The starting design is a 67-residue helical minibinder directed at an ATP-binding protein from Croceicoccus, of which the target sequence may be a single domain.

Target: MPSRSDPFIRVPANLEAVRDLAAWAQGACSDAGVADDIALELELALVEAATNIVVHAMPGDGNADAVGEITCTAHFTADAVRFTLNDDGAPAPAGTFTTATTPADPLAETGRGMAILQLCIDELEYSRANGRNRLELRRRLPAR

Starting design: SRRREVARAEARLDFALDLFDRMSVDLAKKLADIIEEIIEDLPDHPDAAEWRGKLREFYRRIEEAEQ

In silico complex, binder last:
């Protein structure tokens, strides 16, 4: 049985499965009582993040990897929601998750992904350790 | 790579259109500006006309929602 306090999903790293991740996140947000507009923004953020993981794993670029998996854990508190994605793919290219000081300043393709994420989340943290990528997306929830 | 750029552009457009009915007008406008720039970076792509058609439909729905 899945834990109700920390929902979890594992999907294959392909573009069709990104839709499964989005649907899972909507359900997790709904179960936690997150407002529909915030839940949608979190779906968009997860889709953007997961799409970047998937396209990095695509074959045909000389660094093609075997089909991998993406895992995601959700954590809800009264004042925040956090999604943590993990994958075993190659490290994210330098600058992929560089924080911009202004939203929607898409100077490069990686900057456009950050612009979409910045519409949707408050904080992003990327790290790489033990051959795994970890990406944390955090959004503050309004006080009741 | 160009192949990765295309895959990202397609995914972004498809998800944006699928989610449009649930978006606030403010979010939809901001997202449309980013998507338009993505398409403009790939002007000679064989699917660019199709993508511009999808983006036109996205803007049309935004205008209708503002009425």
């Amino acid at each position: 049985m899945p834990s109700r306090s920390d929902p979890f999903i594992r999907v294959p790293a392909n573009l069709e499965a990104v839709r499964d991740l989005a649907a899972w996140a909507q359900g997790a947000c709904s179960d936690a009582g997150v407002a529909d507009d915030i839940a949608l923004e979190l779906e968009l953020a997860l889709v953007e993040a997961a799409t970047n993981i998937v396209v990095h794993a695509m074959p045909g670029d000389g660094n093609a990897d075997a089909v991998g998996e993406i895992t995601c854990t959700a954590h809800f508190t009264a004042d925040a929601v956090r999604f943590t994605l993990n994958d075993d793919g190659a490290p994210a290219p330098a600058g992929t998750f560089t924080t911009a000081t202004t939203p929607a300043d898409p100077l490069a393709e990686t900057g456009r992904g950050m612009a979409i994420l910045q519409l949707c989340i408050d904080e992003l943290e990327y790290s790489r350790a033990n051959g795994r990528n970890r990406l944390e997306l955090r959004r503050r929830l309004p006080a009741r | 790579s160009r192949r990765r750029e295309v895959a990202r552009a397609e995914a972004r457009l498809d998800f944006a259109l699928d989610l449009f009915d649930r978006m606030s007008v403010d979010l939809a406008k901001k997202l449309a500006d980013i998507i338009e720039e993505i398409i403009e970076d790939l002007p000679d792509h064989p699917d660019a006309a199709e993508w511009r058609g999808k983006l036109r439909e996205f803007y049309r729905r935004i205008e209708e929602a503002e009425q």

The binder lays its first two helices against a largely helical surface. In the first, Arg4 reaches the target backbone at Val55 and His56, Phe15 rests on target Val18, Arg19 and Val47, and several arginines pair with target glutamates. In the second, Leu27, Leu31 and Ile34 cover a hydrophobic patch formed by target Leu44, Ala115, Ile116 and Leu119.

All structures and outcomes here are computed, with no experimental measurement. Each candidate is built on, and compared with, the best design so far, called the reference. Replacements always refer to the binder.

## Candidate 1

The binder with Leu27Phe is predicted to bind more strongly than the starting design. Leu27, in the second helix, touches target Leu44 and Leu119. Phenylalanine keeps both and adds target Glu41 and Cys120, suggesting that the larger ring fills this mostly hydrophobic site more completely. The replacement is carried forward in the new reference.

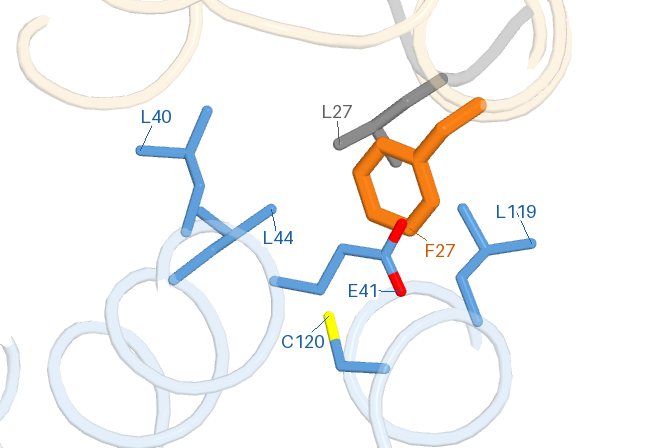
Leu27Phe beside target Glu41, Leu44, Leu119 and Cys120, with the old side chain gray, the new one orange and target residues blue. These views use one predicted model apiece and draw its polar contacts as dashes; the discussion ignores those that don't recur across predictions.

## Candidate 2

The modeled complex suggests that Ala11Gly loosens binding. The methyl group of Ala11, in the first helix, sits against target Leu15, whereas glycine only grazes target Leu15, Val47 and Thr51. Lost packing and glycine's low helix propensity may both contribute. Ala11 stays.

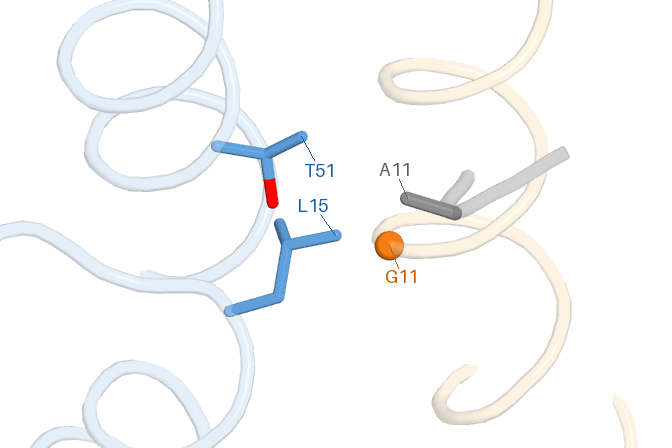
Ala11Gly near target Leu15 and Thr51.

## Candidate 3

What Asp18Glu produces is essentially unaltered predicted binding. In the reference, first-helix Asp18 has no stable partner, and the longer glutamate forms a salt bridge with target Arg19. The pair brings no evident benefit, perhaps because water competes for both charges, and the replacement is not adopted.

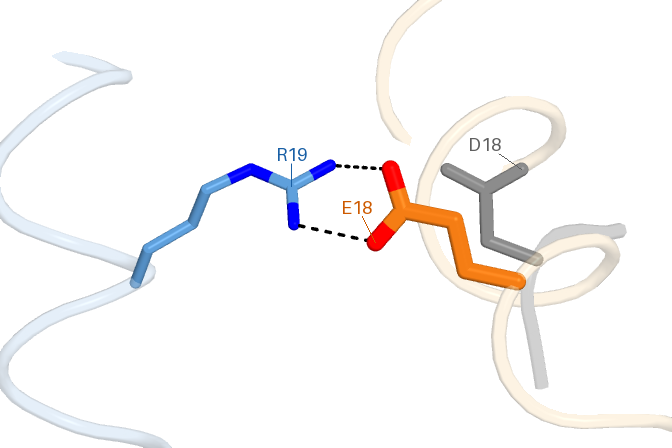
Asp18Glu near target Arg19.

## Candidate 4

For Glu5Leu + Asp41Glu, the computed consequence is a loss of binding. Leucine at position 5 exchanges a like-charge approach to target Glu109 for packing against it and target Leu107. Position 41, in the second helix, pairs with target Arg112 as either acid, while binder Arg12 slips off that residue. These contacts do not clearly explain the loss, and both replacements are dropped.

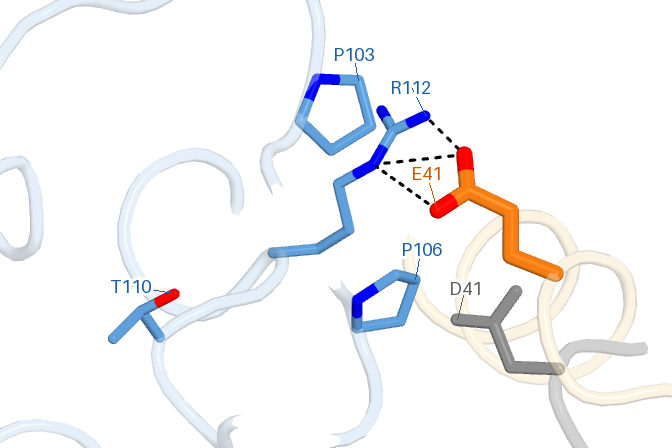
Asp41Glu near target Thr110 and Arg112.

## Candidate 5

The predicted binding call for Phe27Leu + Ile39Val is a large loss. Leucine keeps target Glu41 and Leu119 but gives up the ring's contacts with target Leu44 and Cys120. Position 39 has no lasting target contact in either form. Removal of the ring probably matters, given candidate 1, although valine could also disturb the binder's own packing. The reference stands.

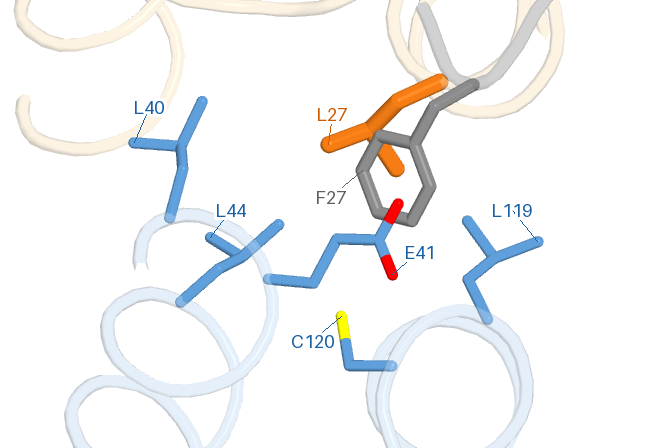
Phe27Leu among target Leu40, Glu41, Leu44, Leu119 and Cys120.

## Candidate 6

The Arg8Leu + Arg12Phe variant is expected to associate less readily than the reference. In the first helix, Arg8 hydrogen-bonds to target Asn52 and pairs with target Glu109, and Arg12 pairs with target Glu48. Leu8 instead leans on target Glu48, and Phe12 on target Leu44, Val47, Glu48 and Ile116. Nonpolar packing apparently fails to compensate for leaving that acid without its partner, though neither replacement is isolated. Both arginines stay.

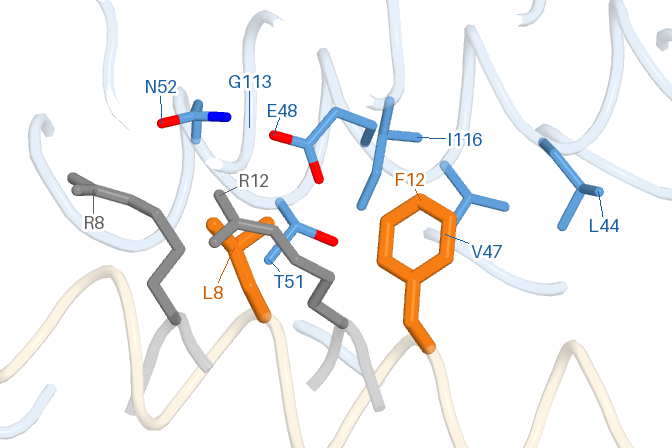
Arg8Leu + Arg12Phe near target Leu44, Val47, Glu48, Asn52 and Ile116.

## Candidate 7

The binder with Ala7Ser + Leu19Ile is predicted to be weaker than the reference. Neither alanine nor serine at position 7 engages the target consistently, and position 19 touches target Leu40 in both forms. Binder Arg4 loses its hydrogen bond to the target Met58 backbone. Both new residues favor helices less than the old ones, which might unsettle the first helix, and neither is retained.

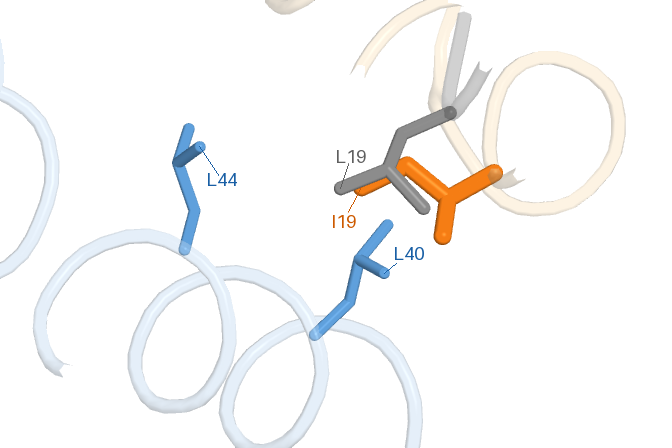
Leu19Ile near target Leu40 and Leu44.

## Candidate 8

Modeling suggests that Arg2Tyr + Phe27Tyr greatly loosens binding. Position 2, near the amino terminus, stays clear of the target. Tyr27 holds target Glu41 and Leu119 but loses target Leu44 and Cys120, possibly because its hydroxyl keeps the ring from seating. This pairing alone cannot apportion the loss, and the reference is unchanged.

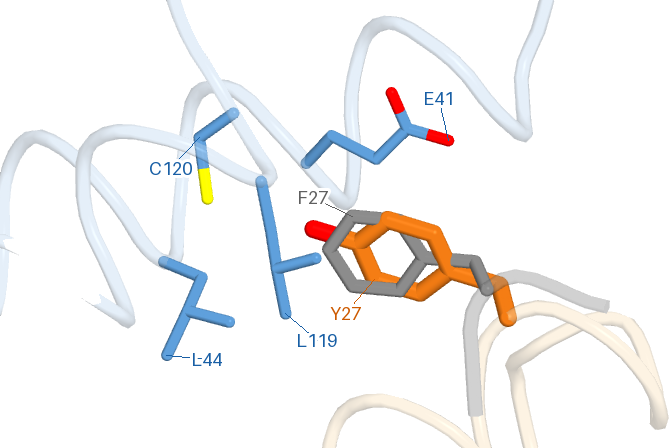
Phe27Tyr among target Glu41, Leu44, Leu119 and Cys120.

## Candidate 9

What Glu5Gln + Asp14Asn yields in the model is much the same binding. Gln5 removes the like-charge approach to target Glu109 and lies against it and target Leu107. Asn14, further along the first helix, forfeits the salt bridge from Asp14 to target Arg19. The effects may cancel or may both be small. Neither replacement is kept.

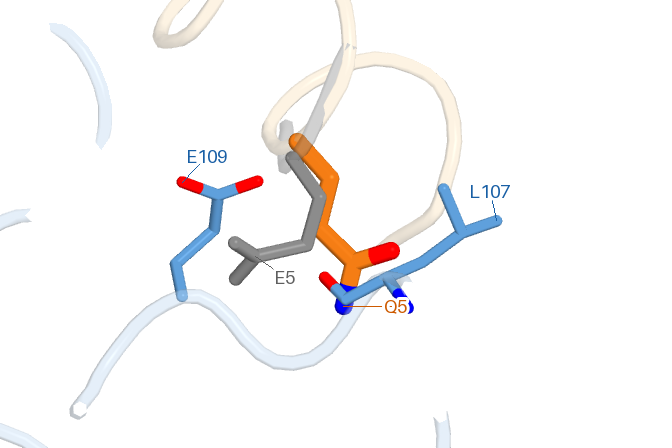
Glu5Gln near target Leu107 and Glu109.

## Candidate 10

For Arg4Gln, the computed consequence is a large loss of binding. Near the start of the first helix, Arg4 lies against target Val55 and Asp61 and hydrogen-bonds to the target Met58 backbone. Glutamine contacts only target Val55, bonding to its backbone. In this reference, arginine's reach and charge seem to help secure the end of the helix against the target loop. Arg4 stays.

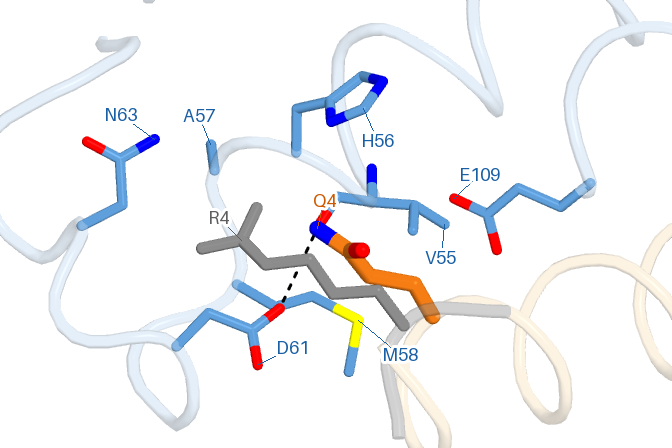
Arg4Gln near target Val55, His56, Met58 and Asp61.

## Candidate 11

The predicted call for Arg4Glu + Ile38Val is a large loss. Glu4 touches target Val55 and hydrogen-bonds to target His56, but gives up target Met58 and Asp61. Position 38, in the second helix, remains against target Arg112. The result is consistent with the cost of removing Arg4 in candidate 10, although the valine's share is unknown. Both are discarded.

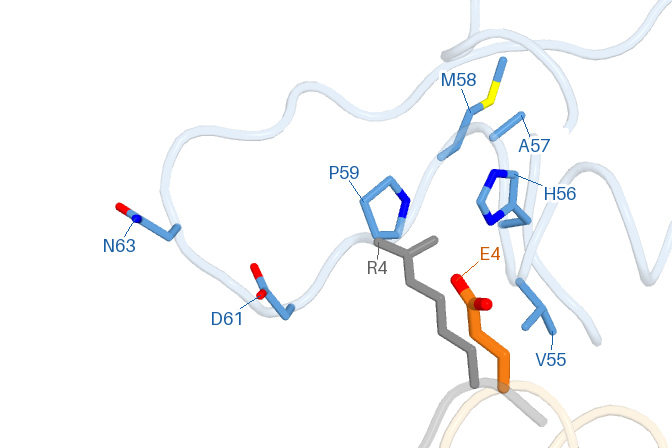
Arg4Glu near target Val55, His56, Met58 and Asp61.

## Candidate 12

The Ser1Arg + Arg4Ile variant is expected to associate far less readily than the reference. Ile4 keeps only the packing on target Val55, and its side chain cannot form hydrogen bonds. The terminal residue finds no steady partner as serine or arginine, so a nearby positive charge does not appear to stand in for Arg4. The reference is retained.

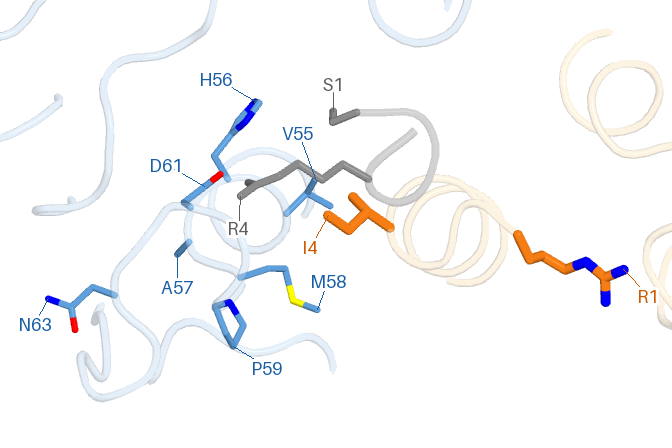
Ser1Arg + Arg4Ile, with target Val55, His56, Met58 and Asp61.

## Candidate 13

The binder with Glu5Gln alone is predicted to be comparable to the reference. Glutamine again trades the like-charge approach for contact with target Leu107 and Glu109, while binder Arg12 loses target Ile116. The repulsion seems to cost little and, by comparison with candidate 9, so does losing the Asp14 salt bridge. Glu5 stays.

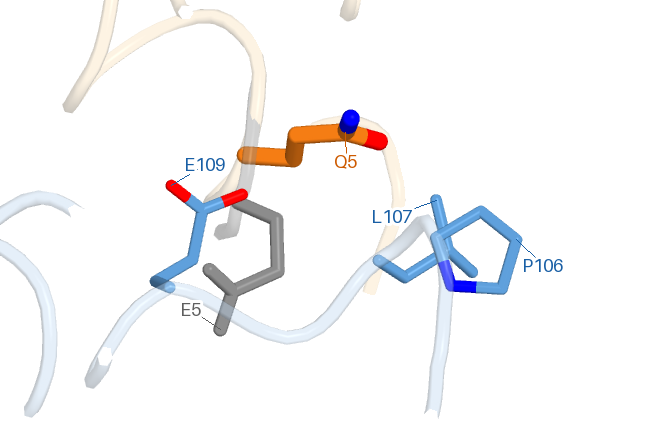
Glu5Gln near target Pro106, Leu107 and Glu109.

## Candidate 14

The modeled complex suggests that Gly53Ala leaves binding about the same. This position lies in the third helix, and neither residue engages the target. Any helix stabilization from alanine does not show in the predicted binding, and the replacement is not adopted.

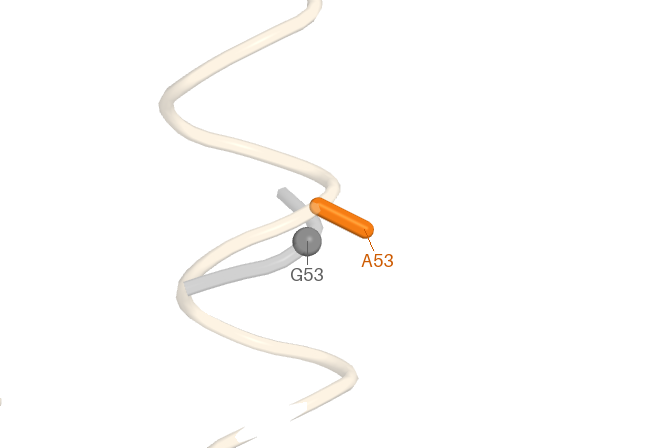
Gly53Ala, with no target residue close enough to be drawn.

## Candidate 15

What Arg3Ser + Leu31Tyr produces is weaker predicted binding. Arg3 only brushes target Asp61, and serine loses even that. In the second helix, Leu31 contacts target Leu44 and Leu119, whereas tyrosine shifts to target Ile116 and Leu119. A bulky, hydroxyl-bearing ring may suit this patch poorly, but the two effects are not separated. Neither replacement is kept.

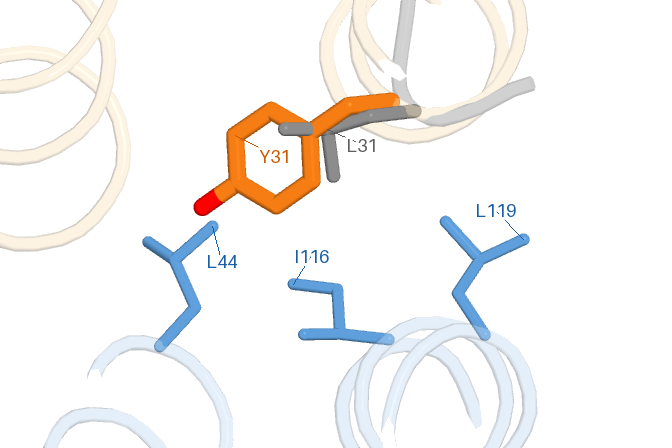
Leu31Tyr near target Leu44, Ile116 and Leu119.

## Candidate 16

For Phe27Tyr alone, the computed consequence is a loss of binding. Tyrosine gains a hydrogen bond to the target Leu119 backbone but again loses target Leu44 and Cys120. Both leucine and tyrosine fall short here, so the site appears to favor a side chain that is large and wholly nonpolar. The steeper loss in candidate 8 suggests an added cost from Arg2Tyr that the contacts do not explain. Phe27 stays.

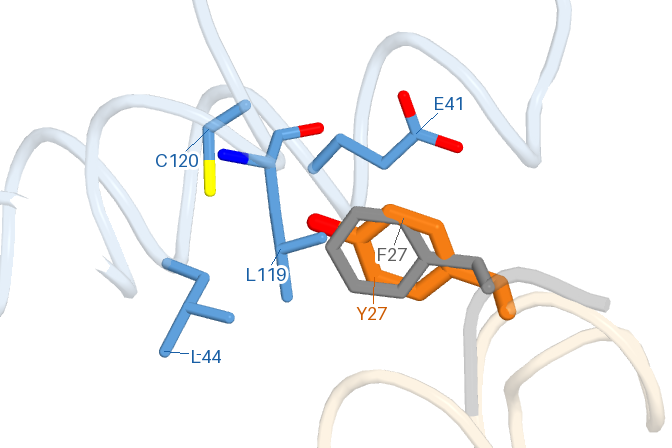
Phe27Tyr near target Glu41, Leu44, Leu119 and Cys120.

## Candidate 17

The predicted call for Ala7Val + Ile38Gly is a gain. Where Ala7 has no stable contact, valine reaches target Leu15 and Val55. Gly38 gives up most of isoleucine's contact with target Arg112.

Elsewhere, binder Phe15 gains target Val18, Arg22 pairs with target Asp36, and Phe27 reaches target Leu40. Binder Arg4 loses its bond to the target Met58 backbone, and Leu31 leaves target Leu44 and Leu119. The new hydrophobic packing at position 7 is a plausible cause, but the gain belongs to the pair. Both replacements enter the new reference.

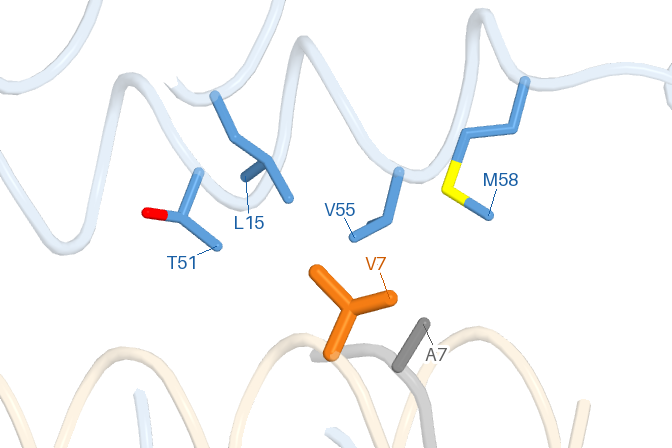
Ala7Val near target Leu15, Thr51, Val55 and Met58.

## Candidate 18

The Arg4Asn + Arg8Leu variant is expected to associate about as readily as the reference. Asn4 keeps the packing on target Val55 but loses the bond to its backbone and the contact with target His56. Leu8 exchanges a hydrogen bond to target Asn52 for packing on it and target Thr51.

Unlike earlier candidates lacking Arg4, this one shows no clear penalty. Arg4 no longer bonds to target Met58 in this reference and may matter less, or Leu8 may compensate. Neither replacement is adopted.

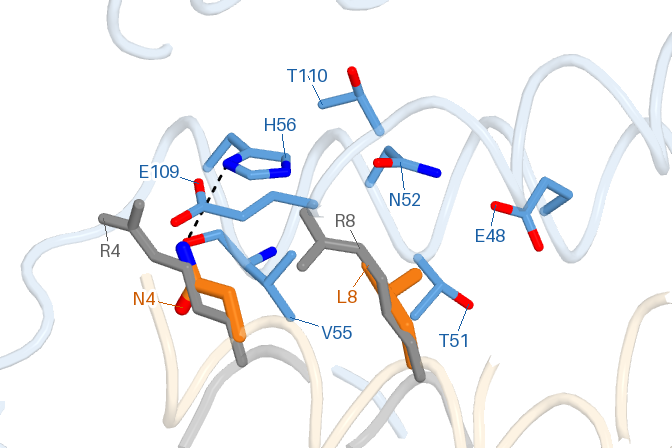
Arg4Asn + Arg8Leu near target Thr51, Asn52, Val55 and His56.

## The best design and what the target favors

The best design is candidate 17, which carries Ala7Val + Leu27Phe + Ile38Gly. Its interface is modeled with confidence, and its predicted binding is far better than that of the starting design.

Final design: SRRREVVRAEARLDFALDLFDRMSVDFAKKLADIIEEGIEDLPDHPDAAEWRGKLREFYRRIEEAEQ

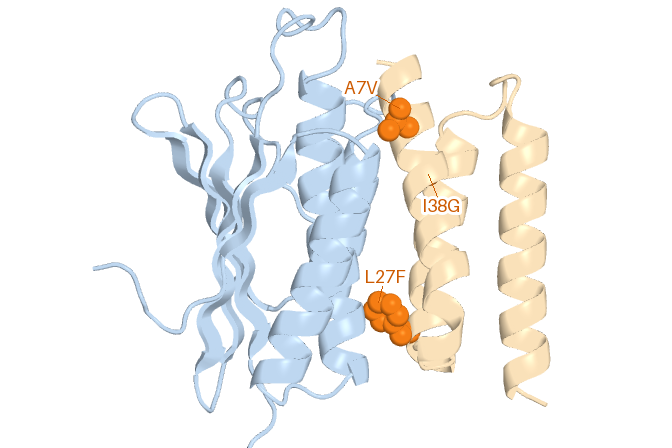
The whole final complex, with the target pale blue, the binder pale orange and the side chains that differ from the start as orange spheres.

The predictions favor a hydrophobic contact surface bordered by complementary charges. The clearest preference is for phenylalanine at binder position 27, against target Leu40, Leu44, Leu119 and Cys120. In the first helix, they favor alanine over glycine at 11 and valine at 7, the latter tested only together with Gly38. Binder Phe15, Leu19, Leu31 and Ile34 supply further nonpolar contacts, although none is varied alone.

Among the charged positions, the predictions favor keeping Arg4 by target Val55 and the adjoining loop, while its importance appears to depend on the rest of the design. Arg12 opposite target Glu48 also seems worth keeping, on evidence from a paired replacement. Binder Arg22 facing target Asp36 and Glu43, and binder Glu37 and Asp41 facing target Arg112, add charge pairs in the final model.

The predictions disfavor leucine or tyrosine at 27, glycine at 11, and nonpolar residues at 8 and 12 together. Glutamine, glutamate and isoleucine at 4 all accompany large predicted losses. Conservative polar replacements at 5, 14 and 18 make little computed difference, so an added salt bridge or a removed repulsion does not by itself promise a better design.